The target is a DUF2300 domain-containing protein from Burkholderiaceae.

Target sequence: DGLPVAGAQPWLRVQAPRWSVRLAAEPGYETPSLPAVCAISEGRPYADARRNRLYIQRFATEEDRIALAHEYLHLAFARHPRGQDEGFVEATARRLIRGEGLL

Starting minibinder sequence: SSMDEVADRIIEKGIDRFKERVDPLELFFFMFDVFSELIERGASPDEIVEEFKRRVPKIKNPEFRKVMEEFIELARREFEREAAAEAAAAQ

Predicted structure:
Amino acid sequence: DGLPVAGAQPWLRVQAPRWSVRLAAEPGYETPSLPAVCAISEGRPYADARRNRLYIQRFATEEDRIALAHEYLHLAFARHPRGQDEGFVEATARRLIRGEGLL
Amino acid sequence: SSMDEVADRIIEKGIDRFKERVDPLELFFFMFDVFSELIERGASPDEIVEEFKRRVPKIKNPEFRKVMEEFIELARREFEREAAAEAAAAQ
Repeated sequence: DGLPVAGAQPWLRVQAPRWSVRLAAEPGYETPSLPAVCAISEGRPYADARRNRLYIQRFATEEDRIALAHEYLHLAFARHPRGQDEGFVEATARRLIRGEGLL
Repeated sequence: SSMDEVADRIIEKGIDRFKERVDPLELFFFMFDVFSELIERGASPDEIVEEFKRRVPKIKNPEFRKVMEEFIELARREFEREAAAEAAAAQ
């Protein structure tokens, strides 16, 4: 539904600048405006570029953080075809989260 | 605004204010651990502030401890601001 996802918004505020540094050399990367993070009660996580929002199911586990990063990357690569490549986006999200050590 | 939403806003303000002085990810997790634990238990804003006051003196890193002391006042003021906004909306 529209319930907030506790902690996700401020976590993204911390991570996004760090991800920008790590992704700066990736073809197609452009730092998006920091999106709002919203809960979705039904369906898969997604990014809404028009409203600059990310929708995720929860924010409790590493997999939840990977899902949030995945949707963020759709926005960050929105102007390049690889932003629609689910394999690239998922692999990159996992690299961002797991390469950070303790999140 | 739910307590989770208020807490997220307070955490963001803390990060924005103190990110140049201490590691913002460490700052995030310290703040989030307290808020999440206390909100789950149904704690009031006053109880949350008191829990920060109880934990912060135990921080060993003096820079981080000083930042968190300043954060407690920020959090208190933000809770007051939210309470005032709620009272105004009820009129």

All structures and outcomes here are computed predictions, and none has been tested by experiment.

Round 1 makes the swaps D4S/F32K in the starting binder. Its Asp4, in helix 1, touches target Ala6, and its Phe32, in helix 2, covers target Ala6 and Gly7. The variant's predicted affinity sinks far below that of the parent sequence. No reliable bound pose emerges. Lysine may be a poor cover for this small, uncharged stretch of loop, though either swap could be responsible.

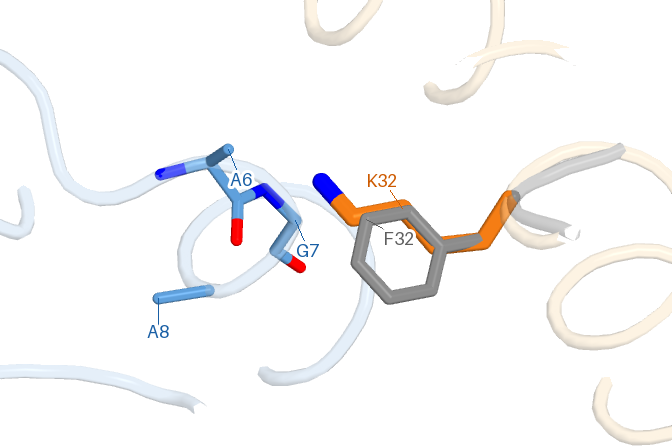
F32K overlaid on the parent pose, with the old side chain gray, the new one orange and target Ala6, Gly7 and Ala8 blue. The close-ups each come from a single predicted structure, whose polar contacts are dashed; the text counts only contacts that most of the models share.

Round 2 tries E5V/L25F. Binder Glu5 rests against target Pro4, and binder Leu25 against target Val14. The modeling suggests that the pair greatly loosens binding relative to the parent sequence. The binder's placement becomes uncertain, so the cost of a branched valine in helix 1 cannot be separated from that of extra bulk in helix 2.

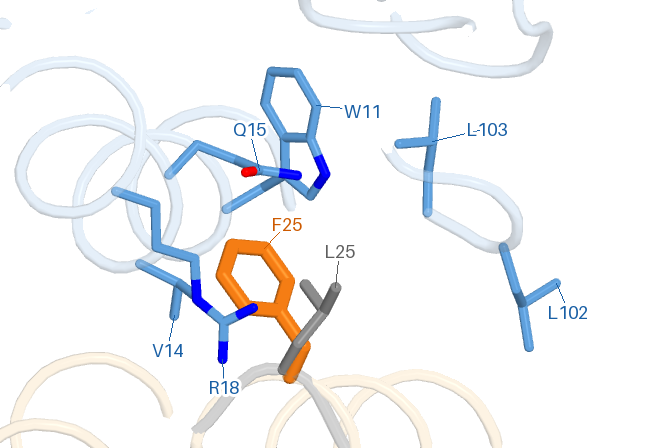
L25F overlaid on the parent pose, near target Trp11, Val14, Gln15 and Arg18.

Round 3 tries D8W/F28E. Binder Asp8 touches target Ala6 and Pro10 and hydrogen-bonds to the Gly7 backbone, while binder Phe28 lies against target Gly7, Pro10 and Trp11. The prediction: likely a much poorer binder than the parent sequence. No dependable complex forms, plausibly because one swap removes a hydrogen bond and the other puts charge on a nonpolar patch.

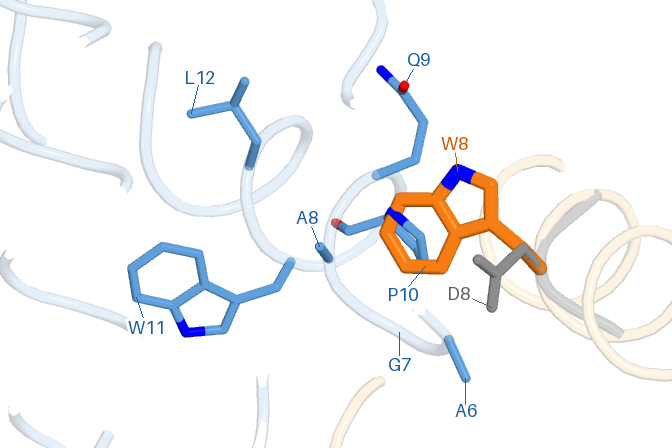
D8W overlaid on the parent pose, near target Ala6, Gly7 and Pro10.

Round 4 tries F32Y, adding a hydroxyl to the binder ring that covers target Ala6 and Gly7. Predicted recognition of the target is better. Tyr32 keeps the Gly7 contact, reaches target Phe59 and hydrogen-bonds to its backbone, which probably anchors the ring between two loops. Binder Phe29 also meets target Trp11, while binder Ile15 and Asp16 stop packing against target Pro10 and Arg13, respectively. F32Y is carried forward.

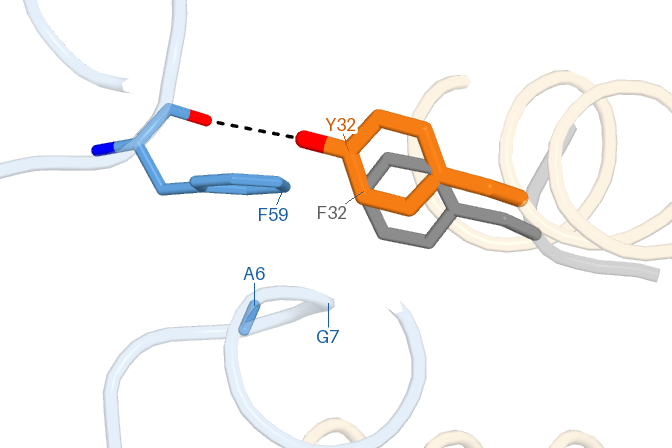
F32Y with target Ala6, Gly7 and Phe59.

Round 5 tries E5L/P24R. Binder Glu5 touches target Pro4, and binder Pro24, at the start of helix 2, touches target Val14. The pair appears to impair predicted binding severely. The model finds no convincing pose. Arginine may be repelled by nearby target Arg18, but its effect is not isolated.

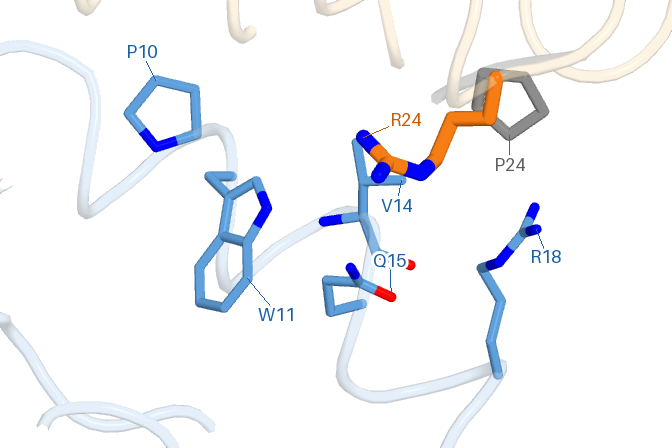
P24R overlaid on the parent pose, near target Val14, Gln15 and Arg18.

Round 6 tries D8F/D16E in helix 1. Binder Asp8 holds target Ala6, Gly7 and Pro10, and binder Asp16 forms a salt bridge with target Arg13. Computed affinity falls far below that of the parent sequence, and the pose is unresolved. Since D16E keeps its charge, losing the small polar Asp8 is a tempting explanation, although glutamate's extra length could also matter.

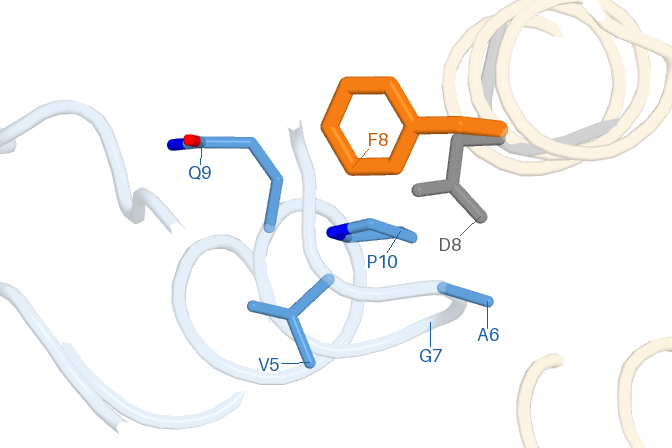
D8F overlaid on the parent pose, near target Ala6, Gly7 and Pro10.

Round 7 tries E12M. Binder Glu12, in helix 1, lies against target Pro10 and Arg13 and forms a salt bridge with the latter. The modeling suggests much looser binding than with the parent sequence. There is no trustworthy pose to inspect, but in this background methionine may not make up for the lost charge pair.

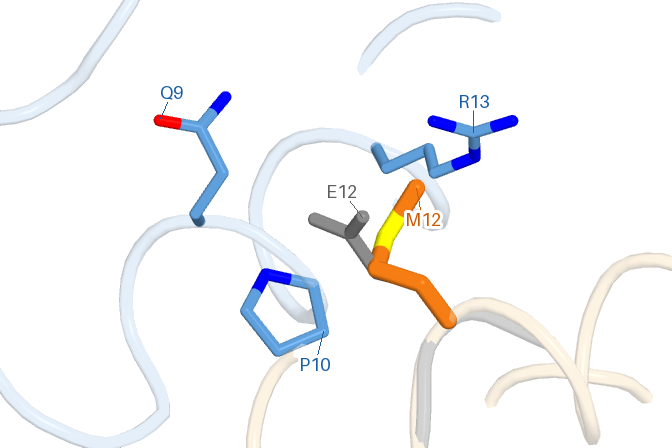
E12M overlaid on the parent pose, near target Gln9, Pro10 and Arg13.

Round 8 tries F29W in helix 2, where binder Phe29 touches target Trp11. The prediction: likely a better binder than the parent sequence. Trp29 keeps that contact and extends to target Arg65. The larger indole probably offers a face well suited to an arginine side chain. F29W joins F32Y in the parent sequence.

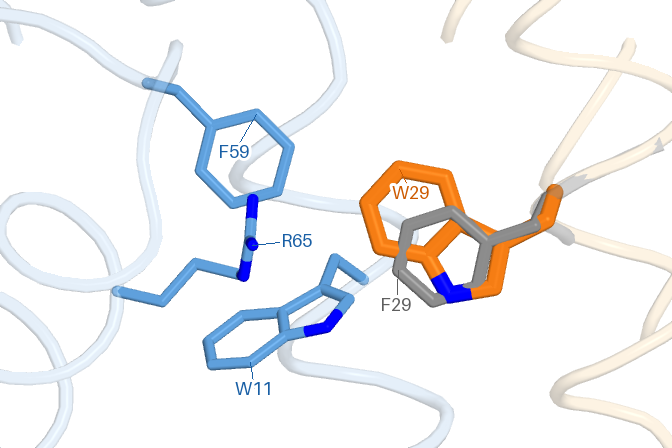
F29W with target Trp11, Phe59 and Arg65.

Round 9 tries D23I. Binder Asp23, in the loop before helix 2, forms a salt bridge with target Arg18. Predicted recognition of the target is far poorer, with no settled pose. Isoleucine cannot pair with arginine, and its branched bulk may also disturb the turn into the helix.

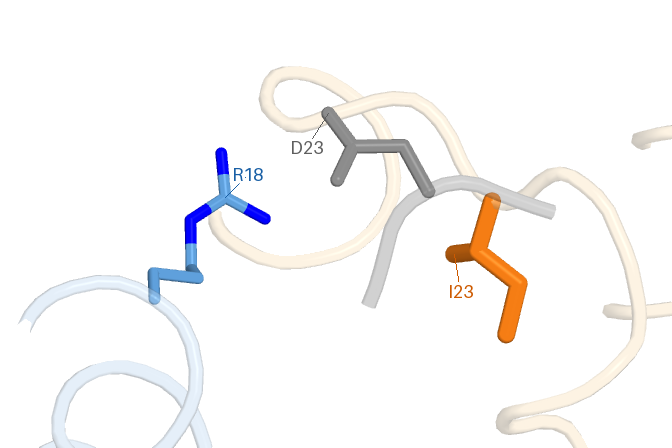
D23I overlaid on the parent pose, near target Arg18.

Round 10 tries Y32M, replacing the binder ring that sits against target Gly7 and Phe59. The swap appears to impair modeled binding greatly. Met32 touches only Gly7, and binder Phe28 also loses target Phe59. A flexible chain with no hydroxyl seems unable to hold that loop as tyrosine does.

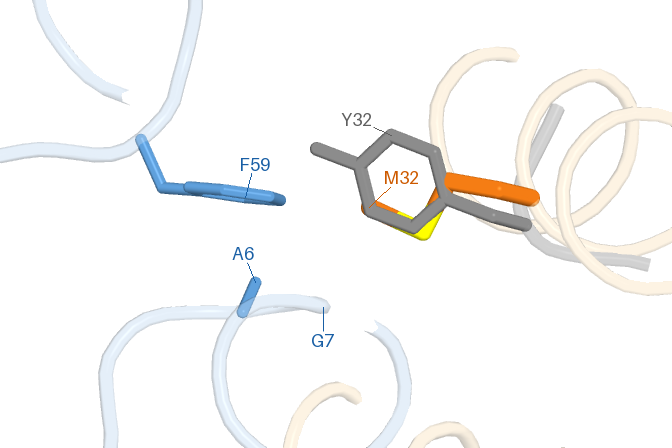
Y32M with target Ala6, Gly7 and Phe59.

Round 11 tries E12S/L25F. Binder Glu12 contacts target Pro10 and Arg13, and binder Leu25 now contacts target Val14 and Arg18. Expected affinity drops far below that of the parent sequence. Phe25 keeps leucine's partners and adds target Gln15, whereas Ser12 only grazes Pro10 and Arg13. Serine may be too short, but the new ring could share the blame.

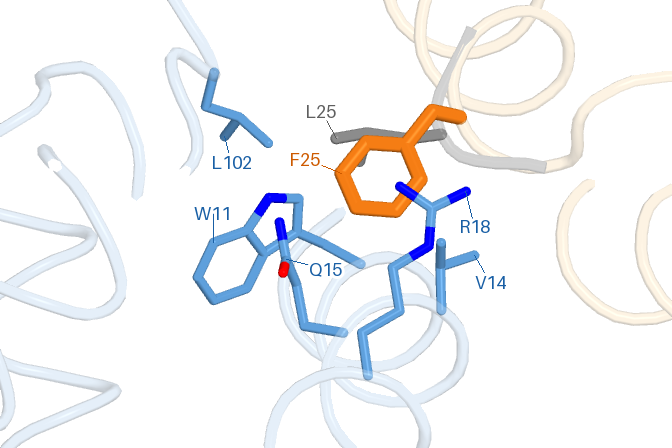
L25F with target Trp11, Val14, Gln15 and Arg18.

Round 12 tries E12I, again replacing the binder glutamate beside target Pro10 and Arg13. The model suggests that this loosens binding sharply against the parent sequence, and it cannot place the binder reliably. Isoleucine lacks the charge and branches close to the backbone, perhaps a poor shape for reaching these residues.

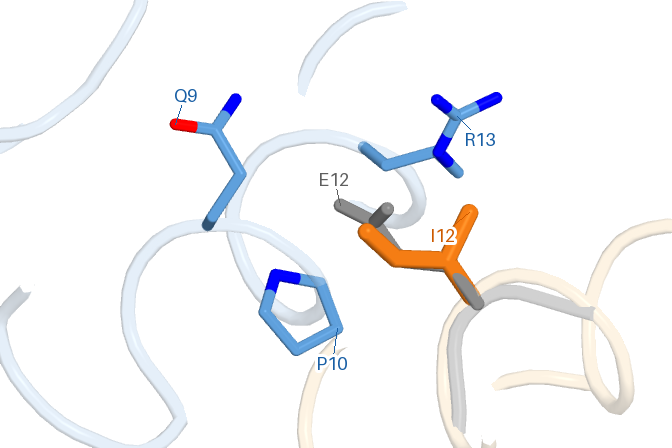
E12I overlaid on the parent pose, near target Gln9, Pro10 and Arg13.

Round 13 tries D23G, removing the binder side chain that pairs with target Arg18. The prediction: likely on par with the parent sequence, which is retained. Gly23 makes no lasting target contact, and binder Leu25 loses Arg18 too. The salt bridge therefore looks dispensable, and the trouble with D23I more likely comes from isoleucine's shape or greasiness in this loop.

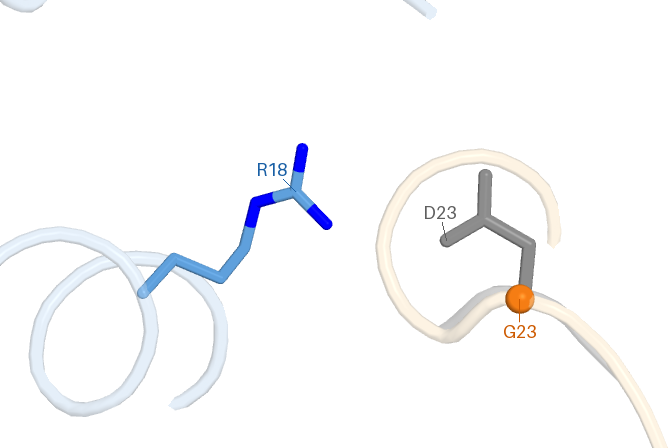
D23G with target Arg18.

Round 14 tries D16E/P24K. Binder Asp16 pairs with target Arg13, and binder Pro24 rests on target Val14. Computed recognition of the target is much poorer, and no clear pose results. Lysine brings positive charge toward an arginine-bearing helix, which may be unfavorable, though D16E cannot be ruled out.

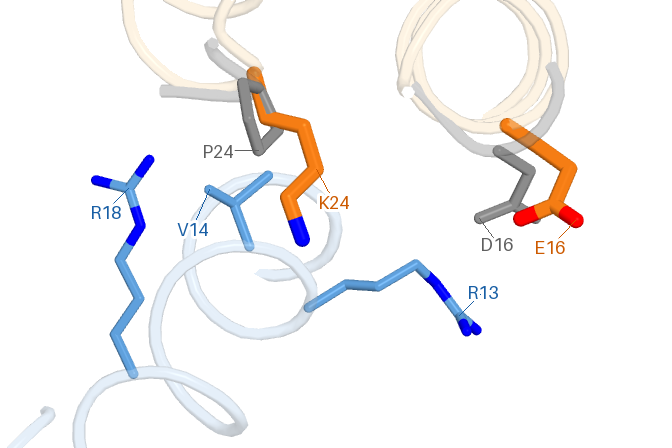
P24K and D16E with target Arg13, Val14 and Arg18.

Round 15 tries F28A. Binder Phe28 now spans target Gly7, Pro10, Trp11 and Phe59. The swap appears to damage predicted binding heavily. No credible complex remains, probably because a methyl group leaves a hole in the middle of the nonpolar interface.

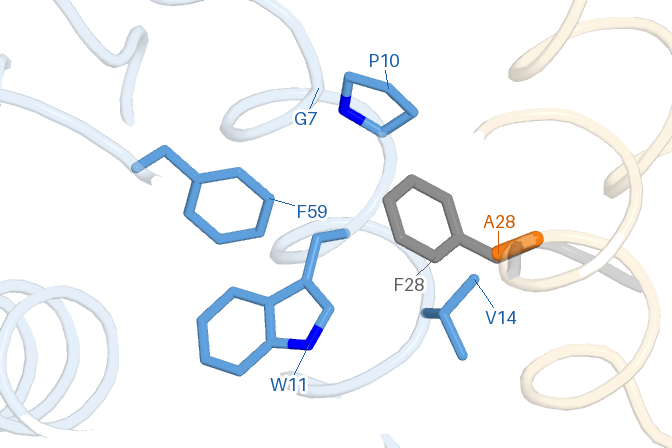
F28A overlaid on the parent pose, near target Gly7, Pro10, Trp11 and Phe59.

Round 16 tries E5A/E12M. Binder Glu5 touches target Pro4, and binder Glu12 touches target Pro10 and Arg13. Predicted affinity rises far above that of the parent sequence. Ala5 only brushes Pro4, while Met12 keeps both partners and adds target Gln9 and Leu34. Binder Ile15 also regains target Pro10. Methionine's long nonpolar chain seems to suit this surface, yet E12M alone fares badly in round 7, with Glu5 and Phe29 in the binder. Any benefit from it may thus depend on Ala5, Trp29 or both, and the contacts do not explain how. Both swaps are carried forward.

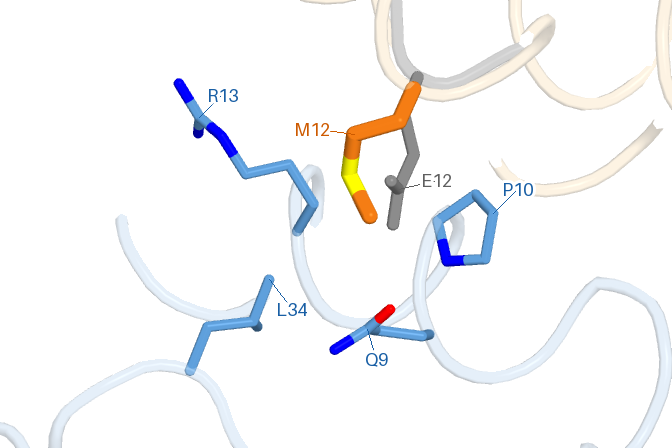
E12M with target Gln9, Pro10, Arg13 and Leu34.

Round 17 tries P24R/L25G. Binder Pro24 and Leu25 both touch target Val14, and Leu25 also reaches target Arg18. The modeling suggests far looser binding than with the parent sequence, without a well-defined pose. Together the swaps probably strip the nonpolar cover from Val14 and destabilize the start of helix 2.

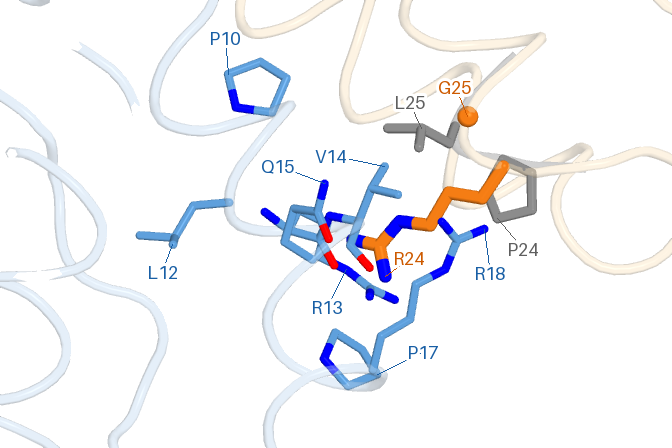
L25G and P24R overlaid on the parent pose, near target Arg13, Val14, Gln15 and Arg18.

Round 18 tries F28Y on the binder ring surrounded by target Gly7, Pro10, Trp11 and Phe59. The prediction: likely a far poorer binder than the parent sequence. The bound arrangement is uncertain. Unlike position 32, this site may offer a hydroxyl neither room nor a hydrogen-bond partner.

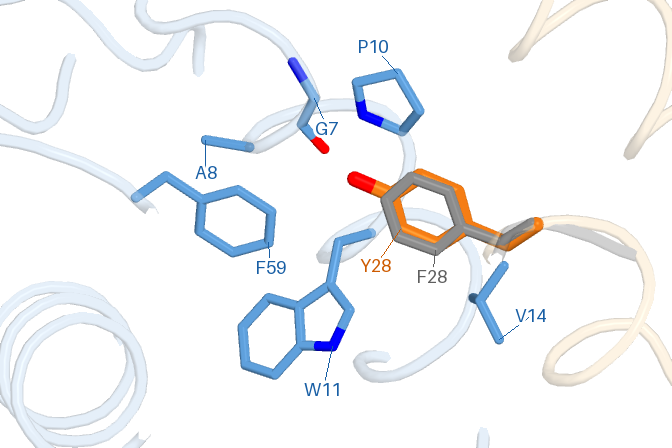
F28Y overlaid on the parent pose, near target Gly7, Pro10, Trp11 and Phe59.

Round 19 tries P24E, where binder Pro24 meets target Val14. Predicted recognition of the target is poorer. Glu24 still touches Val14, binder Leu25 adds target Gln15, and the backbone of binder Met12 hydrogen-bonds to target Arg13. However, Met12 loses target Gln9, and binder Ile15 loses target Pro10. Proline's rigidity may help seat both helices, and the parent sequence keeps it.

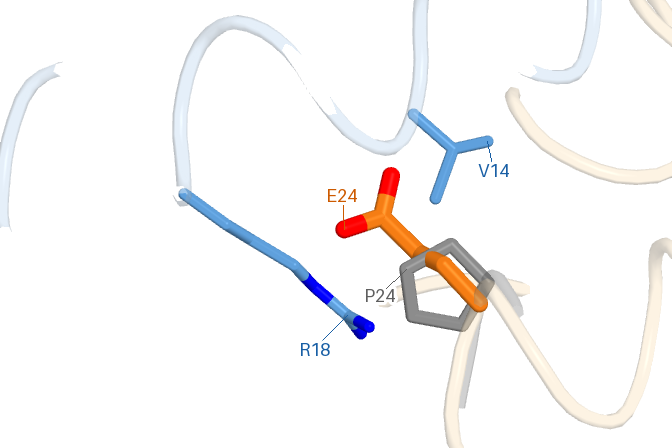
P24E with target Val14 and Arg18.

The best design overall is that of round 16, which carries E5A/E12M/F29W/F32Y and is predicted to bind far better than the starting design.

Final sequence: SSMDAVADRIIMKGIDRFKERVDPLELFWFMYDVFSELIERGASPDEIVEEFKRRVPKIKNPEFRKVMEEFIELARREFEREAAAEAAAAQ

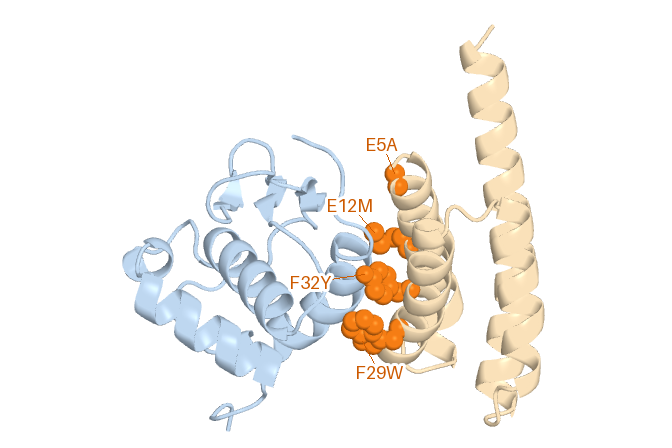
The whole final complex, with the target pale blue, the binder pale orange and side chains that differ from the start as orange spheres.

The predictions favor a binder that covers target Gly7, Pro10, Trp11 and Phe59 with closely fitted aromatic rings from helix 2. Binder position 28 prefers phenylalanine to both alanine and tyrosine. Position 32 prefers tyrosine, which can hydrogen-bond to the target Phe59 backbone, and position 29 prefers tryptophan, which in the final complex leans on target Arg65.

On helix 1, the predictions favor Met12 reaching toward target Leu34, but only as tested alongside Ala5 and Trp29. Binder Ile11 and Ile15 add nonpolar cover to target Pro10. Binder Asp8, bonded to the target Gly7 backbone, and binder Asp16, paired with target Arg13, look worth keeping, although both are changed only in double swaps. The same caution applies to binder Leu25, which joins the preferred Pro24 over target Val14.

The salt bridge to target Arg18 appears optional, since binder position 23 accepts glycine as well as aspartate. The predictions argue against isoleucine at binder positions 12 and 23, a charged residue in place of Pro24, and the loss of the ring at 28 or 32.